Interviewer: The target is the putative sporulation protein YyaC from Clostridium: MLSLSVYYEDEDASIKLGKFIKEIININEKVIIVCIGTDKYICDCLGPLVGSLLVDSKIPLNVYGVLNNPIHSINFEETTKEIINLYPDYKIIAIDGYLGNEEEIGYIHFGEGGINPGAAVYKKHSPIGDYAIKAVIQNVEVSDYLLKLPIRLRYIFKIATIIRDAFKYAYEI

The starting nanobody, numbered sequentially, is: DVQLVESGGGLVQPGGSLRLSCAASESIYGFSDMAWYRQGPGEQRELVAVIPDNGRTKYADSVKGRFTISRDNAKNMVYLLMSNLRPEDTAVYYCNRHFGDPWGQGTQVTVSS

A model of the two together, with the target as the first chain:
Amino acid sequence: MLSLSVYYEDEDASIKLGKFIKEIININEKVIIVCIGTDKYICDCLGPLVGSLLVDSKIPLNVYGVLNNPIHSINFEETTKEIINLYPDYKIIAIDGYLGNEEEIGYIHFGEGGINPGAAVYKKHSPIGDYAIKAVIQNVEVSDYLLKLPIRLRYIFKIATIIRDAFKYAYEI
Amino acid sequence: DVQLVESGGGLVQPGGSLRLSCAASESIYGFSDMAWYRQGPGEQRELVAVIPDNGRTKYADSVKGRFTISRDNAKNMVYLLMSNLRPEDTAVYYCNRHFGDPWGQGTQVTVSS
């Protein structure tokens, strides 16, 4: 399976990711973007922030999961089932932020296969997406004390902007 | 919260046309997907049409070719142009964000021979 990882501080991160999206996904294919998360917590807002930035960029794709209408743990199962039924011939690109190893913090991963929110720790869901963009926001092994440390919105925003700009590159807008 | 006010319903003969309007309040980030739904007597609310900001519209099979959804983001308006109306189109019509809450009052459409 083909995959790419880019670091958010790399000057060419958006271009590398955009080129890879363009190579893997035929831009003439039927594609929708599904962004997962909620704006209630900065650590969980990457998805809907990307979704809103994509809509604002005028990308010619259906985008689900935006700040005003997020897809989160409570509505995930019902919403994703309906999306799949409504768009049976579409490729789905799922976008989410997650916790990972310390050495992966700030990396944006693109690859085949879907996202399975909550599946690693709690209960299994069917994954959503034929492709996934996963950004490592924070260390999964941080103690409870360290989990209370603030995550800067500008950090999340910079990652979201890189993903938005990658799609702009891939779709030539 | 987004406030939604539907209008334009009424009594119409089969084969007639109506244009429904939905006024939405301003949102910080605007609206992504907007949708029209309908609920007939004793039935569950069903999706009629979906319009995104940038992507493709979708229609329920029962209305495809007869109904047209449109939006005007500058005015925060969503429209449903209904043509060639049939008695089975009789319902209360609601607009909402796709997968959104809460619901407005809706607007009644009655198609009567």

Designer: Every structure and binding effect here is a prediction, as none of these binders has been made or tested.

Interviewer: Take K58→E. The binder's K58, in CDR2, hydrogen-bonds to the backbone of target L86 and rests against L86 and Y87.

Designer: The change is predicted to destabilize the complex, and no reliable binding position emerges. Glutamate cannot donate lysine's hydrogen bond, which may explain the loss.

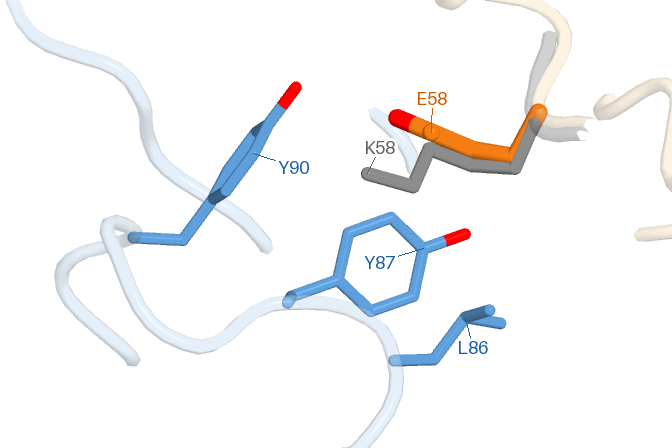
K58→E overlaid on the earlier pose near target L86, Y87 and Y90, with the old side chain gray, the new one orange and target residues blue. Here and below, any dashes link polar atoms that lie close in one sampled model; the text goes by what most predictions agree on, which may be fewer bonds.

Interviewer: What about Y29→D in CDR1, where the tyrosine has no consistent contact with the target?

Designer: This is also predicted to destabilize the complex, leaving its arrangement uncertain. The contacts offer no explanation.

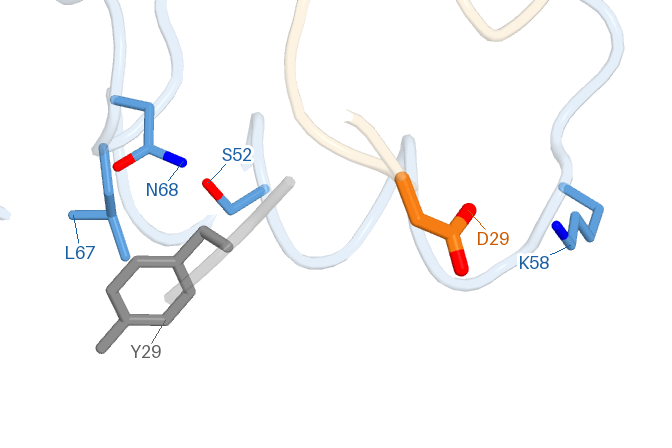
Y29→D overlaid on the earlier pose, with target S52, K58, L67 and N68.

Interviewer: In CDR2, D53 lies against target V55. What does D53→N do?

Designer: It is predicted to stabilize the complex greatly, and becomes the baseline. Asparagine keeps the V55 contact, although binder S32 and K58 lose their hydrogen bonds to the target backbone. A neutral amide is probably easier to bury beside a hydrophobic valine than a charged carboxylate.

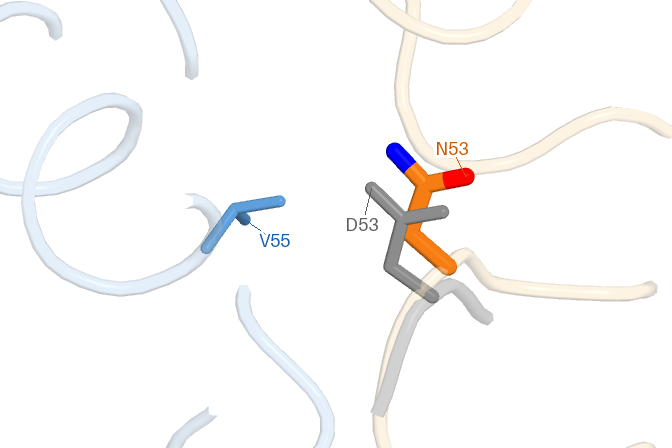
D53→N beside target V55.

Interviewer: And F31→M + G55→R? In CDR1, F31 touches target N68 and bonds through its backbone to N69, while G55 in CDR2 grazes target P60, L61 and N62.

Designer: Together they are predicted to destabilize the complex severely, with no dependable pose. Losing the ring or crowding the target loop with arginine could be responsible, but the effects can't be separated.

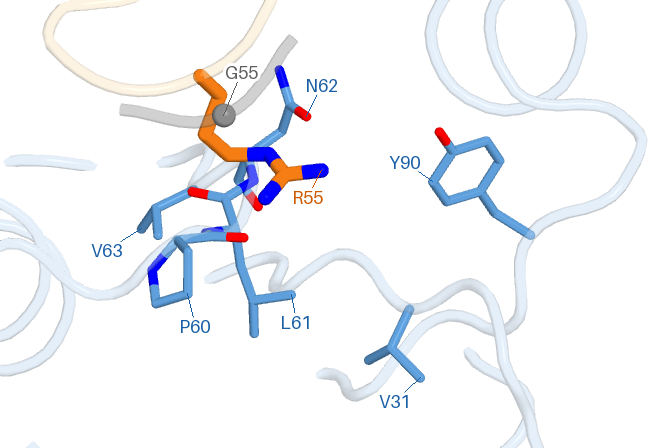
G55→R overlaid on the earlier pose, with target P60, L61, N62 and V63.

Interviewer: How does N53→Y fare at that contact with target V55?

Designer: A large destabilization is predicted. Tyrosine reaches target V55, K58 and V63 and bonds to the backbone of I59 and L61, but binder Y29 and N54 switch hydrogen-bond partners. The ring seems to displace its neighbors, so more contacts need not mean a better fit.

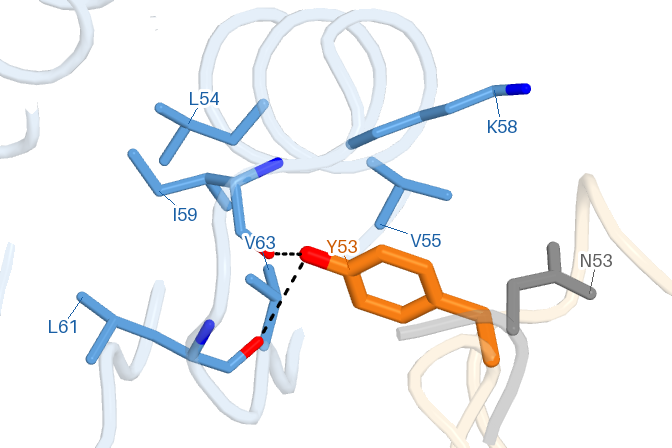
N53→Y among target V55, K58, I59, L61 and V63.

Interviewer: Consider F31→I + F99→L. F31 meets target N68 and N69, and F99 in CDR3 nestles among target Y64, T79, E82 and I83.

Designer: The pair is predicted to destabilize the complex sharply, and its placement is unclear. Two aromatic rings go at once, so neither change can take the blame alone.

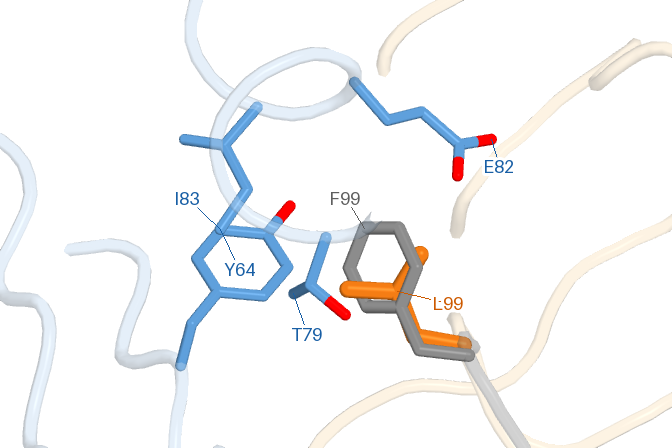
F99→L with target Y64, T79, E82 and I83.

Interviewer: R97 in CDR3 bonds to the backbone of target N68 and leans on N69. What happens with R97→G?

Designer: The complex is predicted to be destabilized. Glycine makes just a backbone hydrogen bond to N69, and binder R56 gains one to target Y90. These apparently don't replace arginine's long side chain.

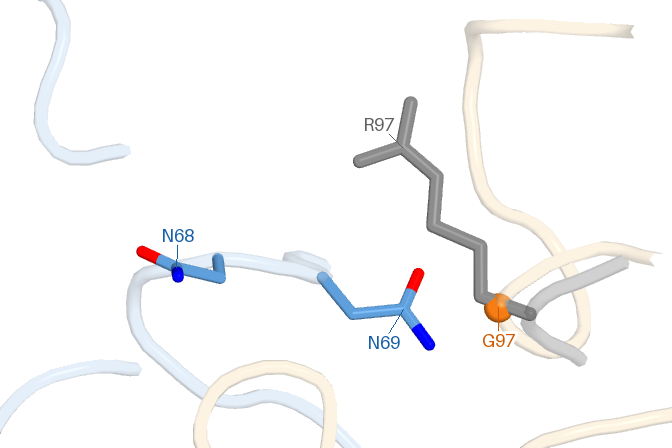
R97→G beside target N68 and N69.

Interviewer: And G100→T, where the CDR3 glycine only brushes target N69?

Designer: That is predicted to destabilize the complex heavily, with no settled pose. Glycine allows backbone angles that other residues resist, and the loop may depend on them.

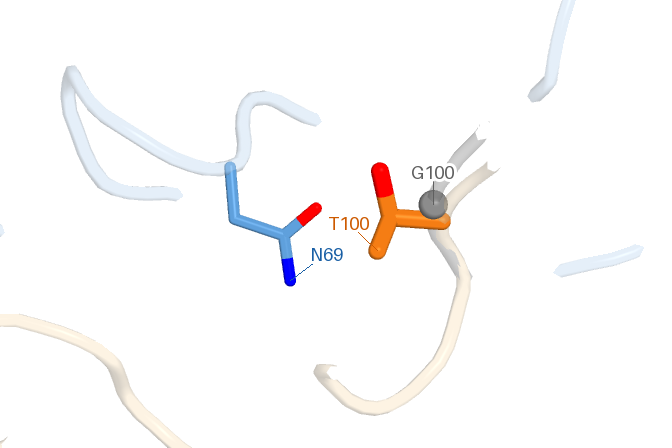
G100→T near target N69.

Interviewer: P52 in CDR2 makes only faint contact with target N62. What of P52→T?

Designer: The prediction is a strongly destabilized complex of uncertain geometry. Proline may matter by holding the loop in shape.

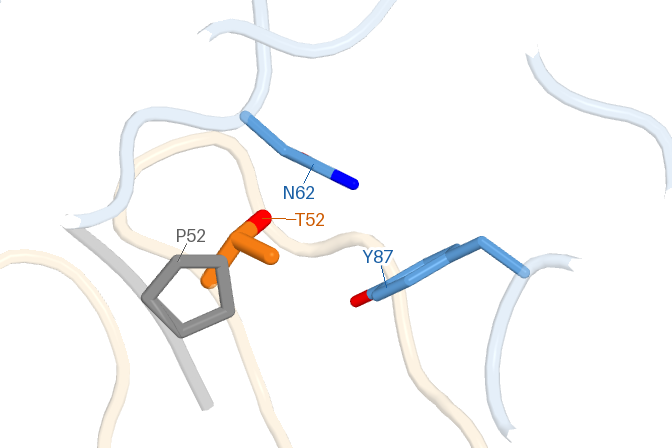
P52→T near target N62 and Y87.

Interviewer: What about S32→E + G100→N? S32 in CDR1 sits against target V66, and G100 skims N69.

Designer: They are predicted to destabilize the complex greatly, and no convincing pose appears. A charge beside valine and the loss of a flexible glycine are both plausible causes.

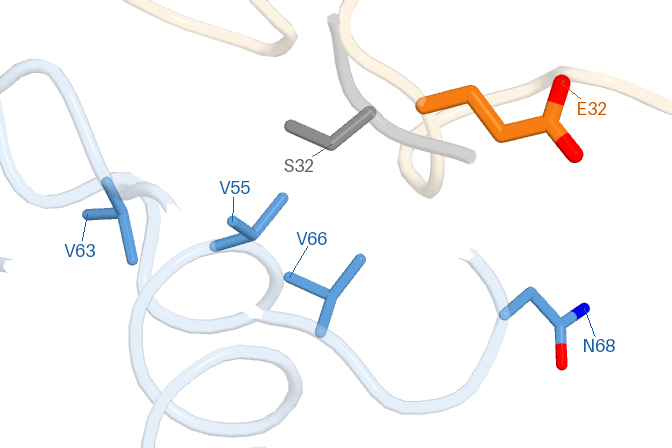
S32→E overlaid on the earlier pose, with target V55, V63, V66 and N68.

Interviewer: In the current baseline, Y29 hydrogen-bonds to target D56. How does Y29→K do?

Designer: It is predicted to destabilize the complex severely, with no trustworthy placement. Lysine could in principle pair with D56, but target K58 is also nearby and might repel it.

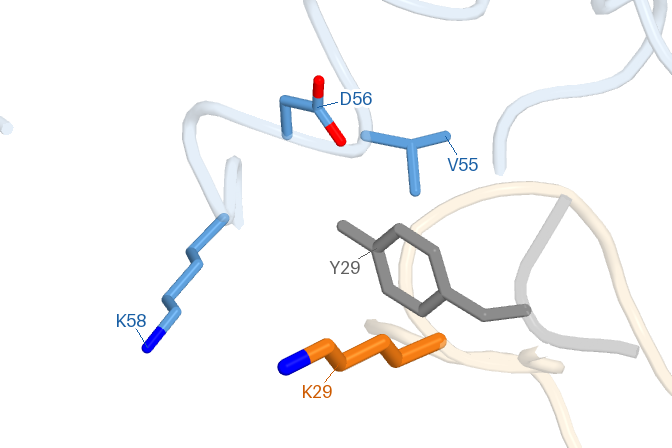
Y29→K with target V55, D56 and K58.

Interviewer: Take N54→V in CDR2. The asparagine bonds to the backbone of target V55 and I59 and touches K58 and I59.

Designer: This mutant is predicted to destabilize the complex. Valine shifts to target P60 and L61, with a backbone bond to N62, while binder S32 and L47 lose their packing with target V66 and L86. Its side chain cannot hydrogen-bond, which probably costs the loop an anchor.

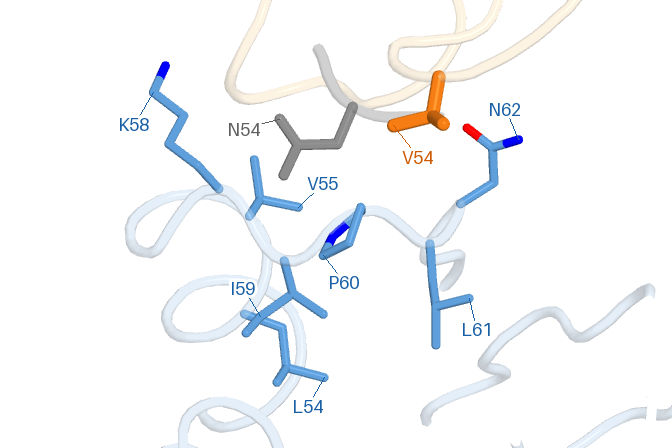
N54→V along target V55 and K58 through N62.

Interviewer: D33 in CDR1 both touches and hydrogen-bonds to target Y64. What follows from D33→N?

Designer: A large stabilization of the complex is predicted, so this joins D53→N in the baseline. Asparagine stays against Y64 and bonds to the backbone of target V63, while binder P52 settles against target N62. The likely advantage is that an amide can donate a hydrogen bond to a backbone carbonyl, which aspartate cannot.

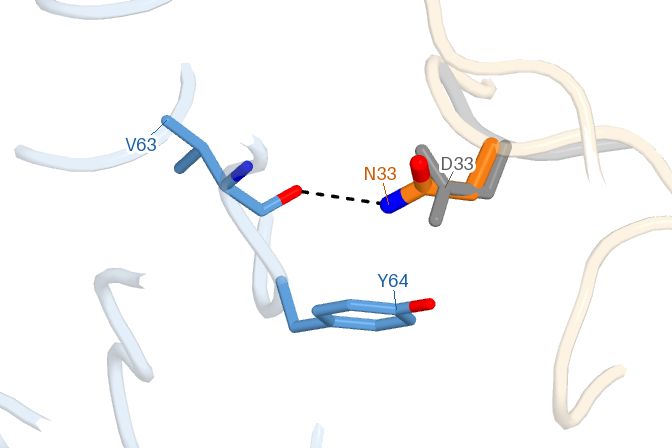
D33→N with target V63 and Y64.

Interviewer: And V50→D, where the CDR2 valine lightly touches target Y64 and L86?

Designer: It is predicted to destabilize the complex substantially. Aspartate bonds to Y64 and contacts L86, but binder H98 loses its own bond to Y64. Burying a charge beside leucine probably costs more than the new bond returns.

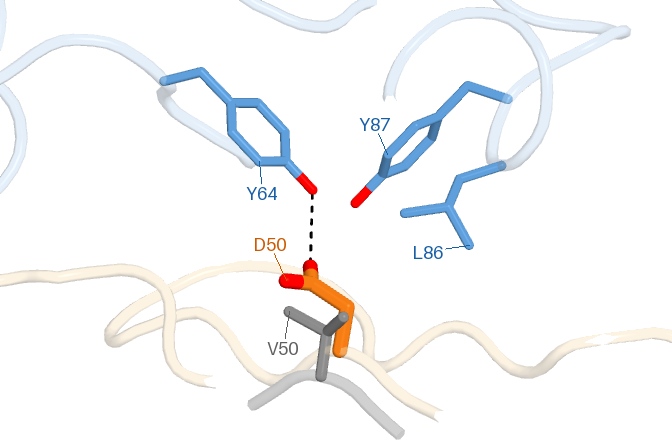
V50→D with target Y64, L86 and Y87.

Interviewer: F99→Y adds a hydroxyl to the ring lying among target Y64, T79, E82 and I83. How does that go?

Designer: Destabilization is the predicted result. Tyrosine keeps only T79, and binder H98 loses its hydrogen bonds to target Y64 and N69. The hydroxyl may not fit, pushing the ring out of place.

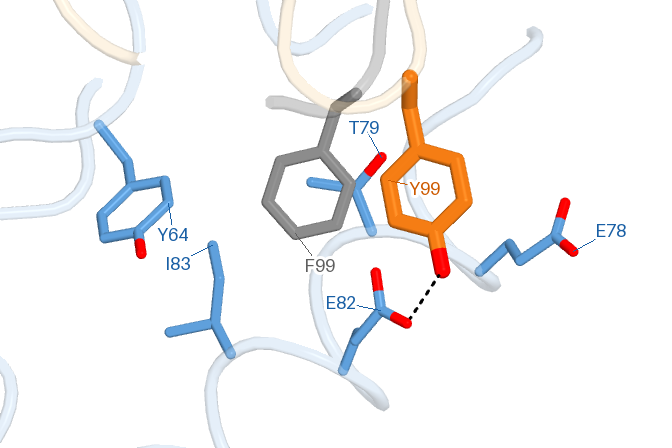
F99→Y with target Y64, E78, T79, E82 and I83.

Interviewer: What about Y29→Q + G55→D? Y29 now rests on target V55, and binder G55 has no regular partner.

Designer: The pair is predicted to stabilize the complex and enters the baseline. Q29 only grazes target V55 and K58, and D55 makes no lasting contact. Elsewhere, binder N33 gains a bond to target Y64, and N53 to the backbone of L61 and V63. Binder R56 no longer sits near the like-charged target K30, though N54 loses a bond to target I59. The benefit looks indirect and can't be assigned to either change.

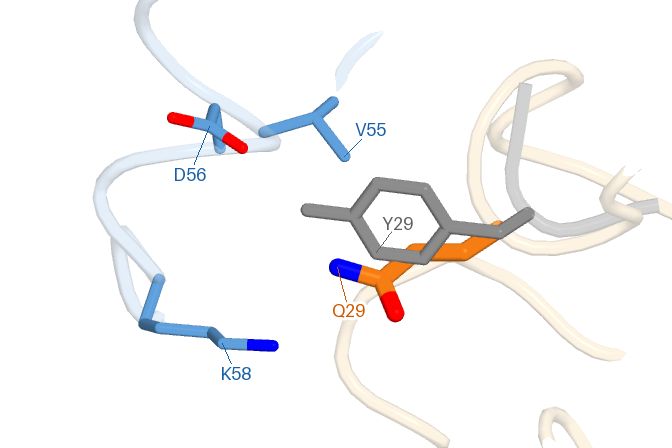
Y29→Q with target V55, D56 and K58.

Interviewer: And F99→L by itself, replacing the ring against target Y64, T79, E82 and I83?

Designer: It is predicted to destabilize the complex. Leucine reaches the same residues, but binder N33 loses its bonds to target N62 and Y64. Phenylalanine's broad, flat ring probably fills the space better and steadies its surroundings.

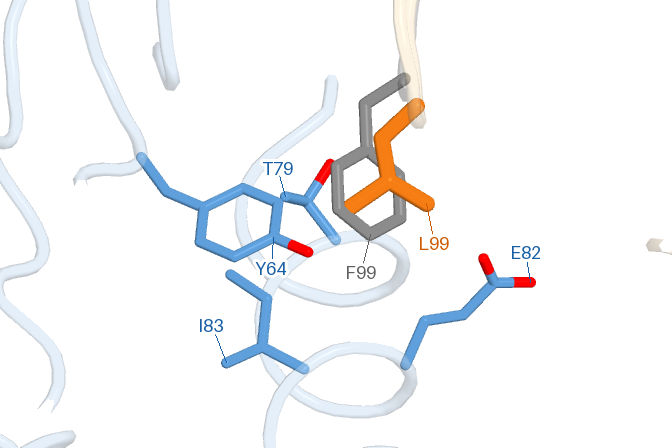
F99→L among target Y64, T79, E82 and I83.

Interviewer: What does G100→N do alone, given glycine's slight contact with target N69?

Designer: The complex is predicted to be destabilized. Asparagine bonds to target N69, H72, N75 and the backbone of P70, and binder Y37 reaches target E82. However, binder N33 and H98 lose their bonds to target Y64, and binder K58 its bond to L86. The new contacts seem to pull the nanobody from a better position.

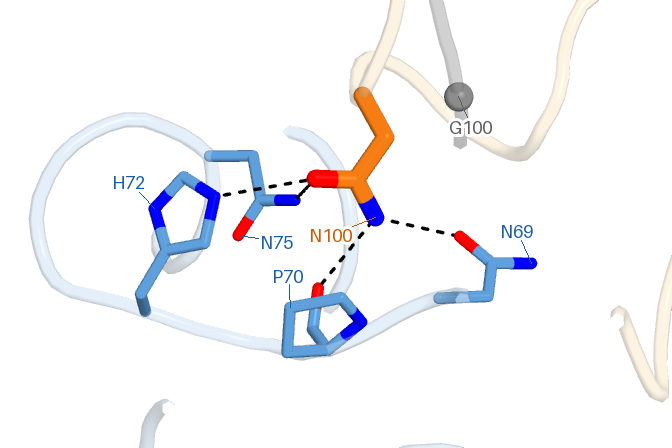
G100→N with target N69, P70, H72 and N75.

Interviewer: Which design comes out best overall?

Designer: The one carrying Y29→Q + D33→N + D53→N + G55→D. It is predicted to stabilize the complex greatly relative to the start, with a confidently modelled interface: DVQLVESGGGLVQPGGSLRLSCAASESIQGFSNMAWYRQGPGEQRELVAVIPNNDRTKYADSVKGRFTISRDNAKNMVYLLMSNLRPEDTAVYYCNRHFGDPWGQGTQVTVSS

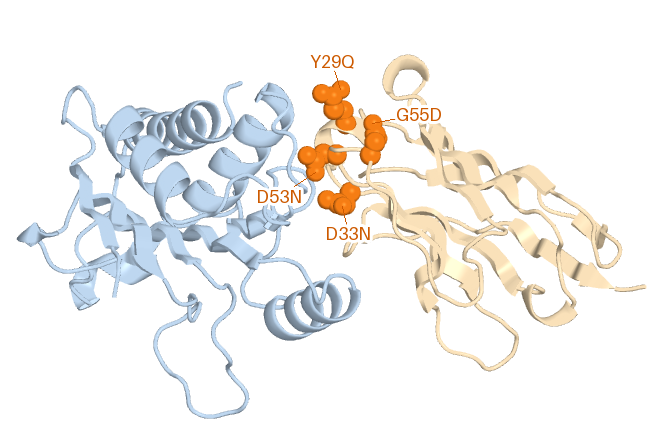
The final complex, with the target pale blue, the binder pale orange and side chains that differ from the start as orange spheres.

Interviewer: So what does this target want from a binder?

Designer: The predictions favor compact, neutral hydrogen-bond donors facing the exposed backbone of the target loop from P60 to Y64. Asparagines at binder positions 33, 53 and 54 fill that role, supported by S32. Target Y64 is central, meeting binder N33, H98 and F99, and phenylalanine suits position 99 better than leucine or tyrosine.

Around that core, they favor keeping binder R97 and F31 against target N68 and N69, and binder K58 and framework L47 against target L86. P52 and G100 appear to matter for loop shape, while Q29 and D55 are supported only as a pair.

They disfavor acidic side chains at binder positions 33, 50, 53 and 58, aspartate or lysine at 29, a bulky ring at 53, and new contacts that come at the expense of the hydrogen bonds to target Y64.